The target is the bacterial molybdopterin synthase sulfur carrier subunit.

Target sequence: MKLNVLLFGVTKEIIGESPQQIEIQGETVKDLRDHLLNNYSKLSGLNSLMIAVNNEYAENDLQLKESDEIALIPPVSGG

Starting nanobody, numbered sequentially along the chain: DVQLQASGGGSVQAGGSLRLSCVASQNIYSFDYMGWYRQVPGSQRERVALIIDDYTIYAGSVEGRFTISRDNAKNSIYLQMNNLKPEDSAVYYCRAEGSRSYWGQGTQVTVSS

The two are predicted to dock like this:
């Protein structure tokens, strides 16, 4: 499925310009998170990547639609 | 260093409204993002709302009822809380994320049925 993803802060440096079209195998927020961590190893060094869907904080089991507005909000690493 | 002062809490009946304010001691557009959290005794602090580059995010339990906003001229963020429910009762904290996490002192919100 093809997803339209808004990027903020360091996620733009790691992934690219916002918005970014990202194609994943699967249908859940967890599938998107796994895809991102597998394809962008620098994300794994960040403390807890936040994913929002349609202006709501999203849990891993949330089902995605290609029409969803998705945002990646990185927490600040470290202390 | 950075200080955040939250205010605007109080007691209201269910269905009522409150507006929380958080004033920073420094210019707030220098933070990566800001937001509101809440905590009831015995529970972990939970996310309520966040604002980054004028993009807003809400917990599902408050979406459509609460609105986060920012006023850079006043170094402030706000949380407009409408249609309040007893389960919204908590201590509300503002947060700013920059070189580190900064937290305000809490402001108590109590909603009676």
């Amino acid at each position: 499925m093809k997803l339209n993803v808004l990027l903020f802060g360091v996620t733009k440096e790691i992934i690219g310009e916002s918005p970014q079209q990202i194609e994943i195998q699967g249908e859940t927020v967890k599938d998107l998170r796994d895809h991102l961590l597998n394809n962008y190893s620098k994300l794994s060094g960040l403390n807890s990547l936040m994913i929002a869907v349609n202006n709501e904080y999203a849990e891993n089991d949330l089902q995605l639609k290609e029409s969803d507005e998705i945002a990646l909000i990185p927490p600040v690493s470290g202390g | 260093d950075v200080q955040l002062q939250a205010s605007g809490g109080g007691s209201v009946q269910a269905g009522g409204s409150l507006r929380l304010s958080c004033v920073a001691s420094q210019n707030i557009y220098s933070f990566d993002y800001m937001g509101w959290y809440r905590q009831v005794p015995g529970s972990q602090r939970e996310r309520v709302a966040l604002i980054i580059d004028d993009y807003t995010i809400y917990a599902g339990s408050v979406e459509g009822r609460f609105t986060i906003s920012r006023d850079n001229a006043k170094n402030s963020i706000y949380l407009q809380m409408n249609n309040l429910k007893p389960e919204d009762s908590a201590v509300y904290y503002c947060r700013a994320e920059g070189s580190r996490s900064y937290w305000g002192q809490g402001t108590q919100v109590t909603v009676s049925s």

All structures and outcomes described here are computed, and none has been measured experimentally.

The first variant, Ile57→Leu in the binder's CDR2, is a poorer predicted binder than the starting design. Leucine keeps isoleucine's contacts with target Ala52, Glu56, Tyr57 and Ile73 and adds Asn55. However, binder Tyr33 leaves target Ile73, and binder Tyr55 loses its hydrogen bond to target Glu69. Moving the side-chain branch outward may disturb the surrounding fit.

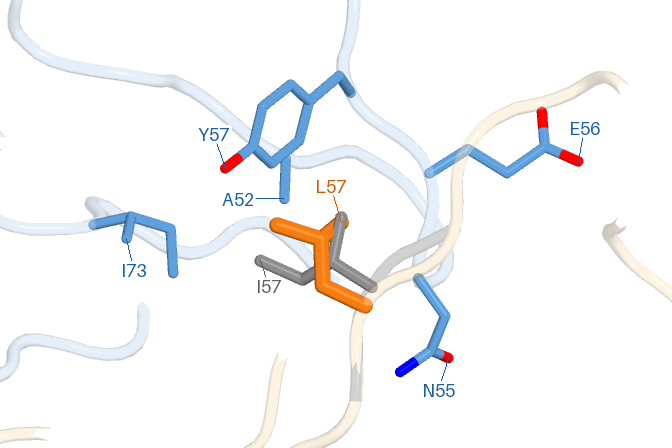
Ile57→Leu among target Ala52, Asn55, Glu56, Tyr57 and Ile73, with the old side chain gray, the new one orange and target residues blue. In every panel, a dashed line is a polar contact in that particular model; some don't hold up in repeat predictions, and the text doesn't count them.

Ile57→Tyr/Ser101→Tyr scores far below the starting design, which remains the incumbent. One aromatic ring replaces the isoleucine lying against target Ala52 and Ile73, and another replaces a CDR3 serine with no stable target contact. The variant cannot be placed reliably, and this pairing does not separate the two effects.

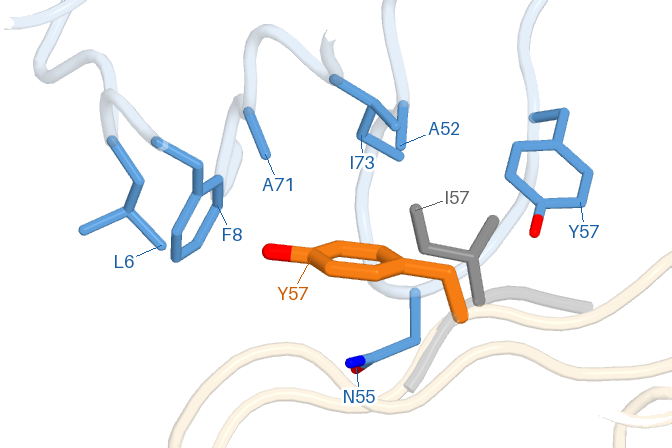
Ile57→Tyr with target Phe8, Ala52, Tyr57 and Ile73.

With Ile52→Trp/Ile57→Lys, computed binding goes down sharply, and no dependable binding mode emerges. In the incumbent, binder Ile52 rests against target Phe8 and Ile73. Tryptophan may be too bulky there, while lysine brings a charge to the largely nonpolar contact at binder position 57.

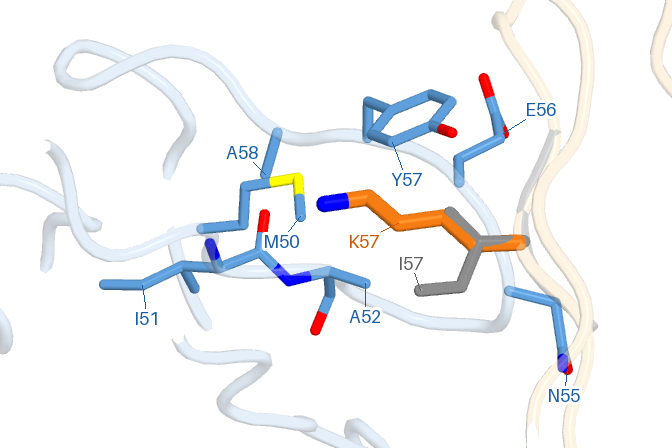
Ile57→Lys overlaid on the incumbent's pose, near target Met50, Ala52, Glu56 and Tyr57.

Ile52→Val/Ile57→His gives a large predicted loss. The complex is too uncertain for contacts to be assigned. Valine shortens the side chain that meets target Phe8 and Ile73, and histidine sets a polar ring beside target Ala52. Either could be responsible.

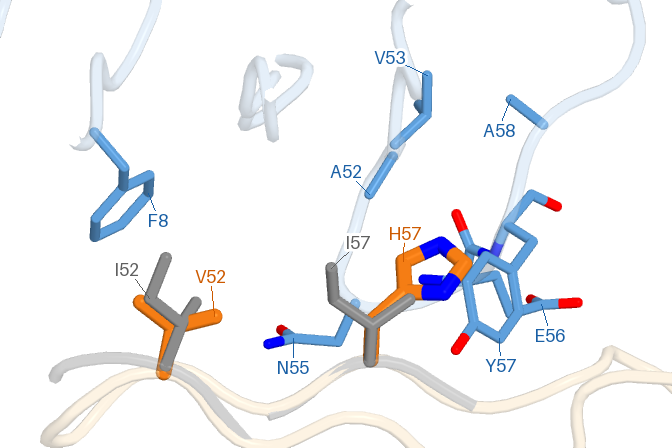
Ile52→Val/Ile57→His overlaid on the incumbent's pose, near target Phe8, Ala52 and Tyr57.

Predicted binding is reduced by Asp53→Ile in CDR2. The aspartate touches target Phe8, whereas isoleucine finds no lasting contact despite being more hydrophobic. The hydrogen bond from binder Tyr55 to target Glu69 also disappears. Aspartate often stabilizes tight turns and may help shape this loop.

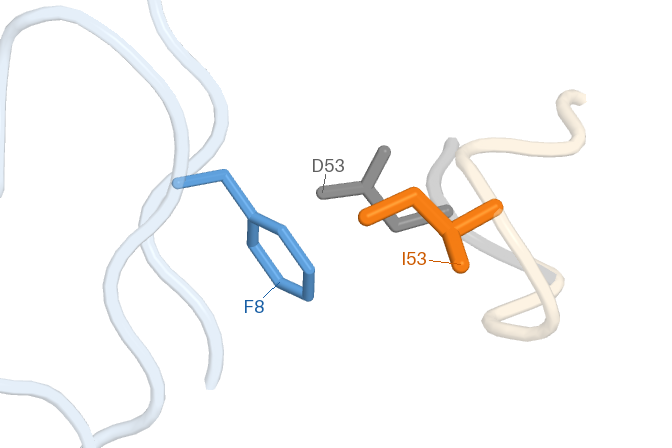
Asp53→Ile beside target Phe8.

Ile57→Asp/Glu97→Tyr is a much poorer predicted binder, with no trustworthy placement on the target. Aspartate would put a negative charge into a nonpolar contact next to target Glu56. Tyrosine replaces the CDR3 glutamate that lies against target Val76. The share of each in the loss is unknown.

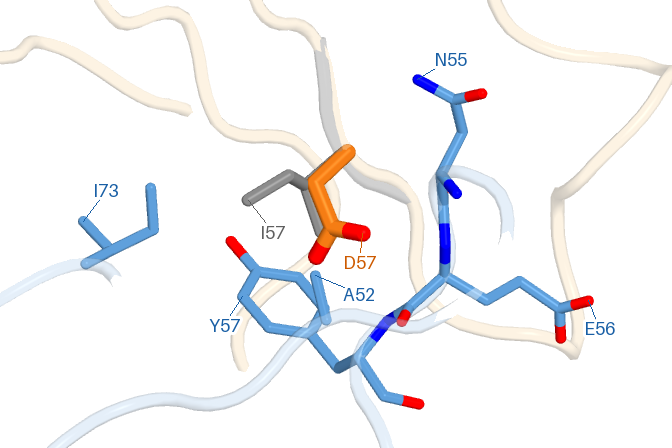
Ile57→Asp overlaid on the incumbent's pose, near target Ala52, Glu56, Tyr57 and Ile73.

Ile57→Tyr on its own scores far below the incumbent and again leaves the binding mode unresolved. This substitution is therefore enough to account for the earlier loss with Ser101→Tyr. The space bounded by target Ala52, Tyr57 and Ile73 appears too tight for an aromatic ring.

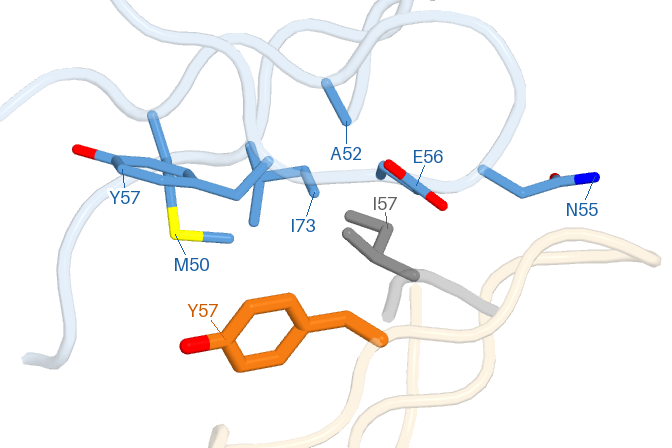
Ile57→Tyr with target Met50, Ala52, Tyr57 and Ile73.

Computed binding goes down with Asp53→Trp. Like isoleucine, tryptophan fails to keep the aspartate's contact with target Phe8. Binder Arg95 gains contact with target Val76, but binder Tyr33 leaves target Ile73 and binder Tyr55 no longer hydrogen bonds to target Glu69. Added hydrophobic bulk here seems to unsettle its neighbors.

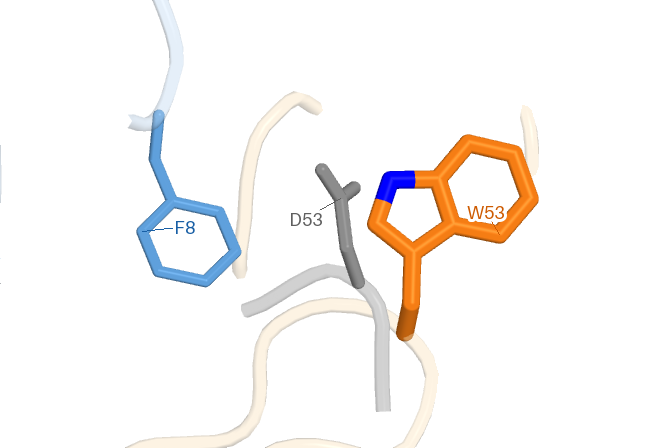
Asp53→Trp beside target Phe8.

Asp53→Tyr/Gly98→Val brings a large predicted loss. The aspartate next to target Phe8 is again removed, and valine may restrict CDR3 at a glycine that has no consistent target contact. No reliable complex is obtained, so contacts cannot explain the size of the drop.

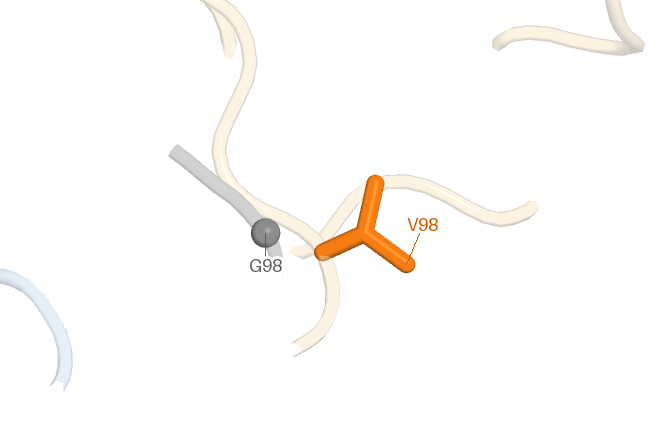
Gly98→Val, with no target residue near enough to be drawn.

Predicted binding is greatly reduced by Tyr55→Ala in CDR2. The tyrosine covers target Leu6, Phe8, Glu69 and Ala71 and hydrogen bonds to Glu69. The alanine variant has no well-defined position on the target, suggesting that a methyl group alone covers too little of this patch.

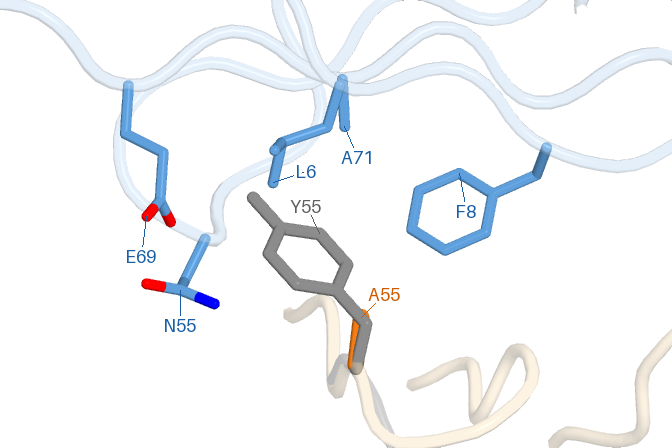
Tyr55→Ala overlaid on the incumbent's pose, near target Leu6, Phe8, Glu69 and Ala71.

Tyr58→Asn/Ala59→Met, both in CDR2, scores below the incumbent. Asparagine preserves the main-chain hydrogen bonding to target Asn55 and Tyr57. Methionine lies against target Met50 and Tyr57, where alanine only grazed Tyr57, and binder Glu97 reaches target Ser77. These additions may be outweighed as binder Tyr33 leaves target Ile73, framework Arg47 leaves target Tyr57, and binder Tyr55 loses its bond to target Glu69.

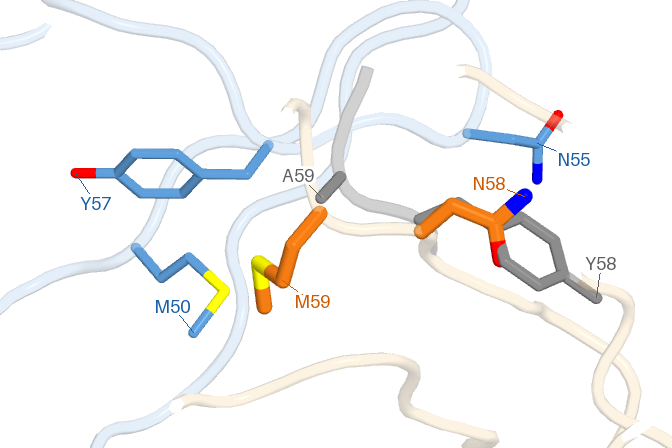
Tyr58→Asn/Ala59→Met near target Met50, Asn55 and Tyr57.

Ile57→Val is a better predicted binder and becomes the incumbent. Valine retains target Ala52, Glu56 and Tyr57 while giving up Ile73, so added contact does not explain the gain. It keeps isoleucine's β-branch with one less carbon, which may let CDR2 sit more comfortably. A tight site would also fit the leucine and tyrosine results.

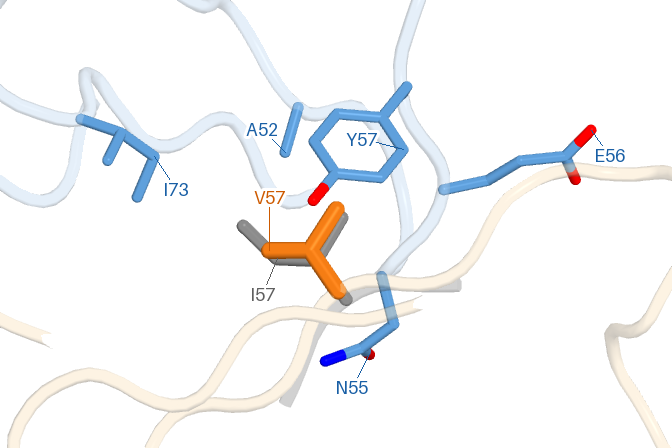
Ile57→Val among target Ala52, Asn55, Glu56, Tyr57 and Ile73.

On the Val57 incumbent, Tyr55→His gives a predicted loss. Histidine still meets target Phe8 and Ala71 but loses Leu6 and the hydrogen bond to Glu69. The smaller, more polar ring may be a poor match for this mostly hydrophobic surface.

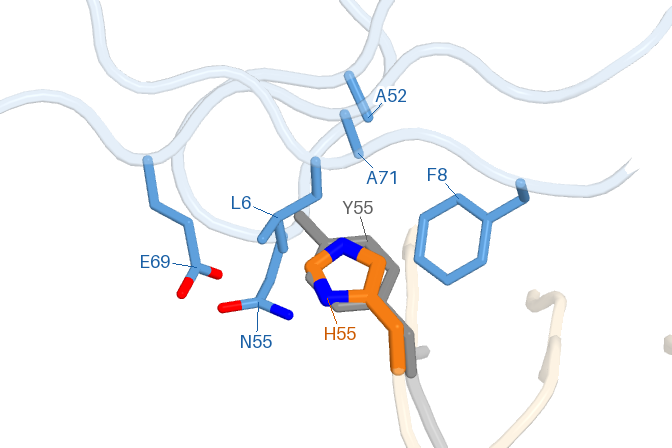
Tyr55→His near target Leu6, Phe8, Glu69 and Ala71.

With Tyr55→Val/Arg95→His, predicted binding is improved, and both substitutions join Val57 in the incumbent. Valine keeps only target Phe8, giving up Leu6, Ala71 and the Glu69 hydrogen bond. In CDR3, histidine settles against target Val76, which arginine only brushed. Binder Tyr33 in CDR1 also gains hydrogen bonds to the backbone of target Pro74, Pro75 and Val76. A closer fit to the target's C-terminal tail may more than repay the lost contacts, though neither substitution can be credited alone.

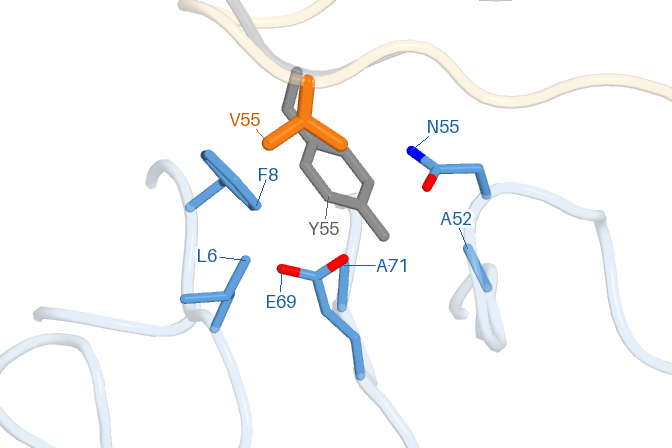
Tyr55→Val near target Leu6, Phe8, Glu69 and Ala71.

Glu97→Leu scores far below this incumbent. The glutamate now lies along target Val76 and Ser77 and hydrogen bonds to both the side chain and backbone of Ser77. Leucine's side chain cannot form such bonds, and the variant's placement becomes uncertain. The polar link to the tail is probably important.

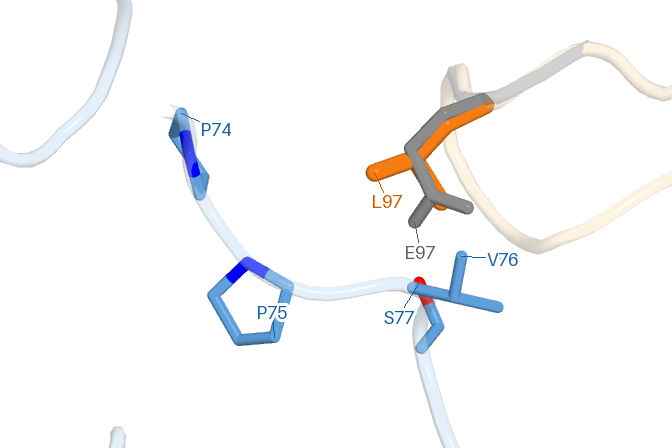
Glu97→Leu overlaid on the incumbent's pose, near target Pro74, Pro75, Val76 and Ser77.

Computed binding goes down steeply with Thr56→Asn/His95→Thr. Asparagine maintains the CDR2 backbone hydrogen bond to target Asn55, but the new threonine scarcely reaches target Val76. Binder Tyr33 and Trp103 move against Val76 instead. Tyr33 loses its bond to the target's Pro75 backbone, and both it and binder Leu50 leave target Met50. The shorter side chain at position 95 may drive this rearrangement, although the two substitutions are not separated.

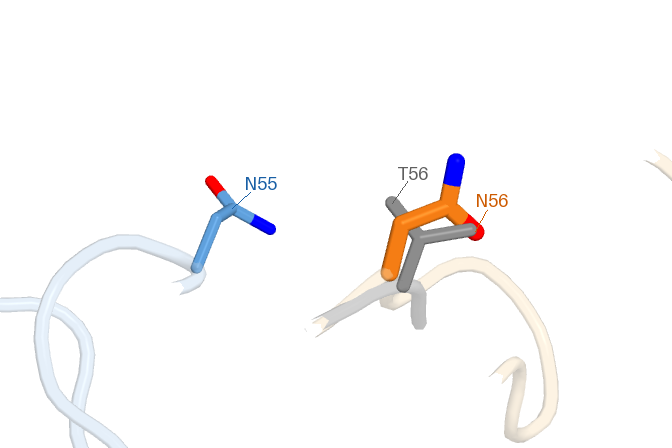
Thr56→Asn beside target Asn55.

The best design carries Tyr55→Val/Ile57→Val/Arg95→His. It is a far better predicted binder than the starting nanobody, and its interface is modelled with moderate confidence.

Final sequence: DVQLQASGGGSVQAGGSLRLSCVASQNIYSFDYMGWYRQVPGSQRERVALIIDDVTVYAGSVEGRFTISRDNAKNSIYLQMNNLKPEDSAVYYCHAEGSRSYWGQGTQVTVSS

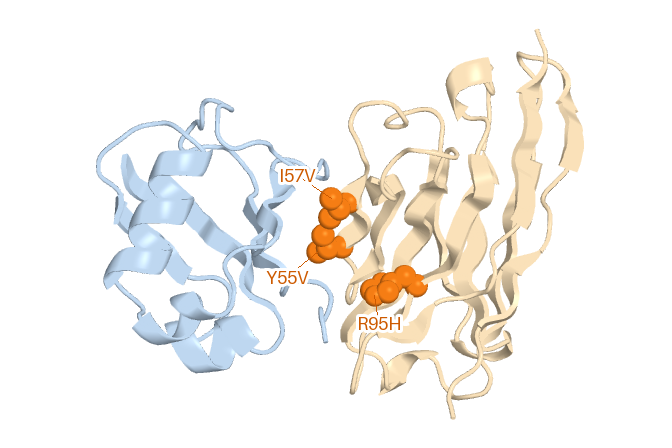
The final complex, with the target pale blue, the binder pale orange and side chains that differ from the start as orange spheres.

The predictions favor a binder that covers the target's hydrophobic face at Phe8, Met50, Ala52 and Ile73 while hydrogen bonding to the loops alongside it. Binder Tyr33, Leu50 and Ile52 supply much of that cover, and the backbone of binder Thr56 and Tyr58 pairs with target Asn55 and Tyr57. Binder position 57 does best with a small, β-branched nonpolar side chain. Position 53 favors aspartate over bulky hydrophobic residues. Position 55 appears to need a nonpolar contact with target Phe8, from tyrosine or, together with His95, from valine.

At the target's tail, the predictions favor binder His95 against Val76, Tyr33 bonded to the backbone of Pro74 to Val76, and a hydrogen-bonding glutamate at binder position 97 facing Ser77. They disfavor larger side chains at binder position 57, where charged residues also fare badly in paired substitutions, as well as alanine or histidine at 55 and leucine at 97.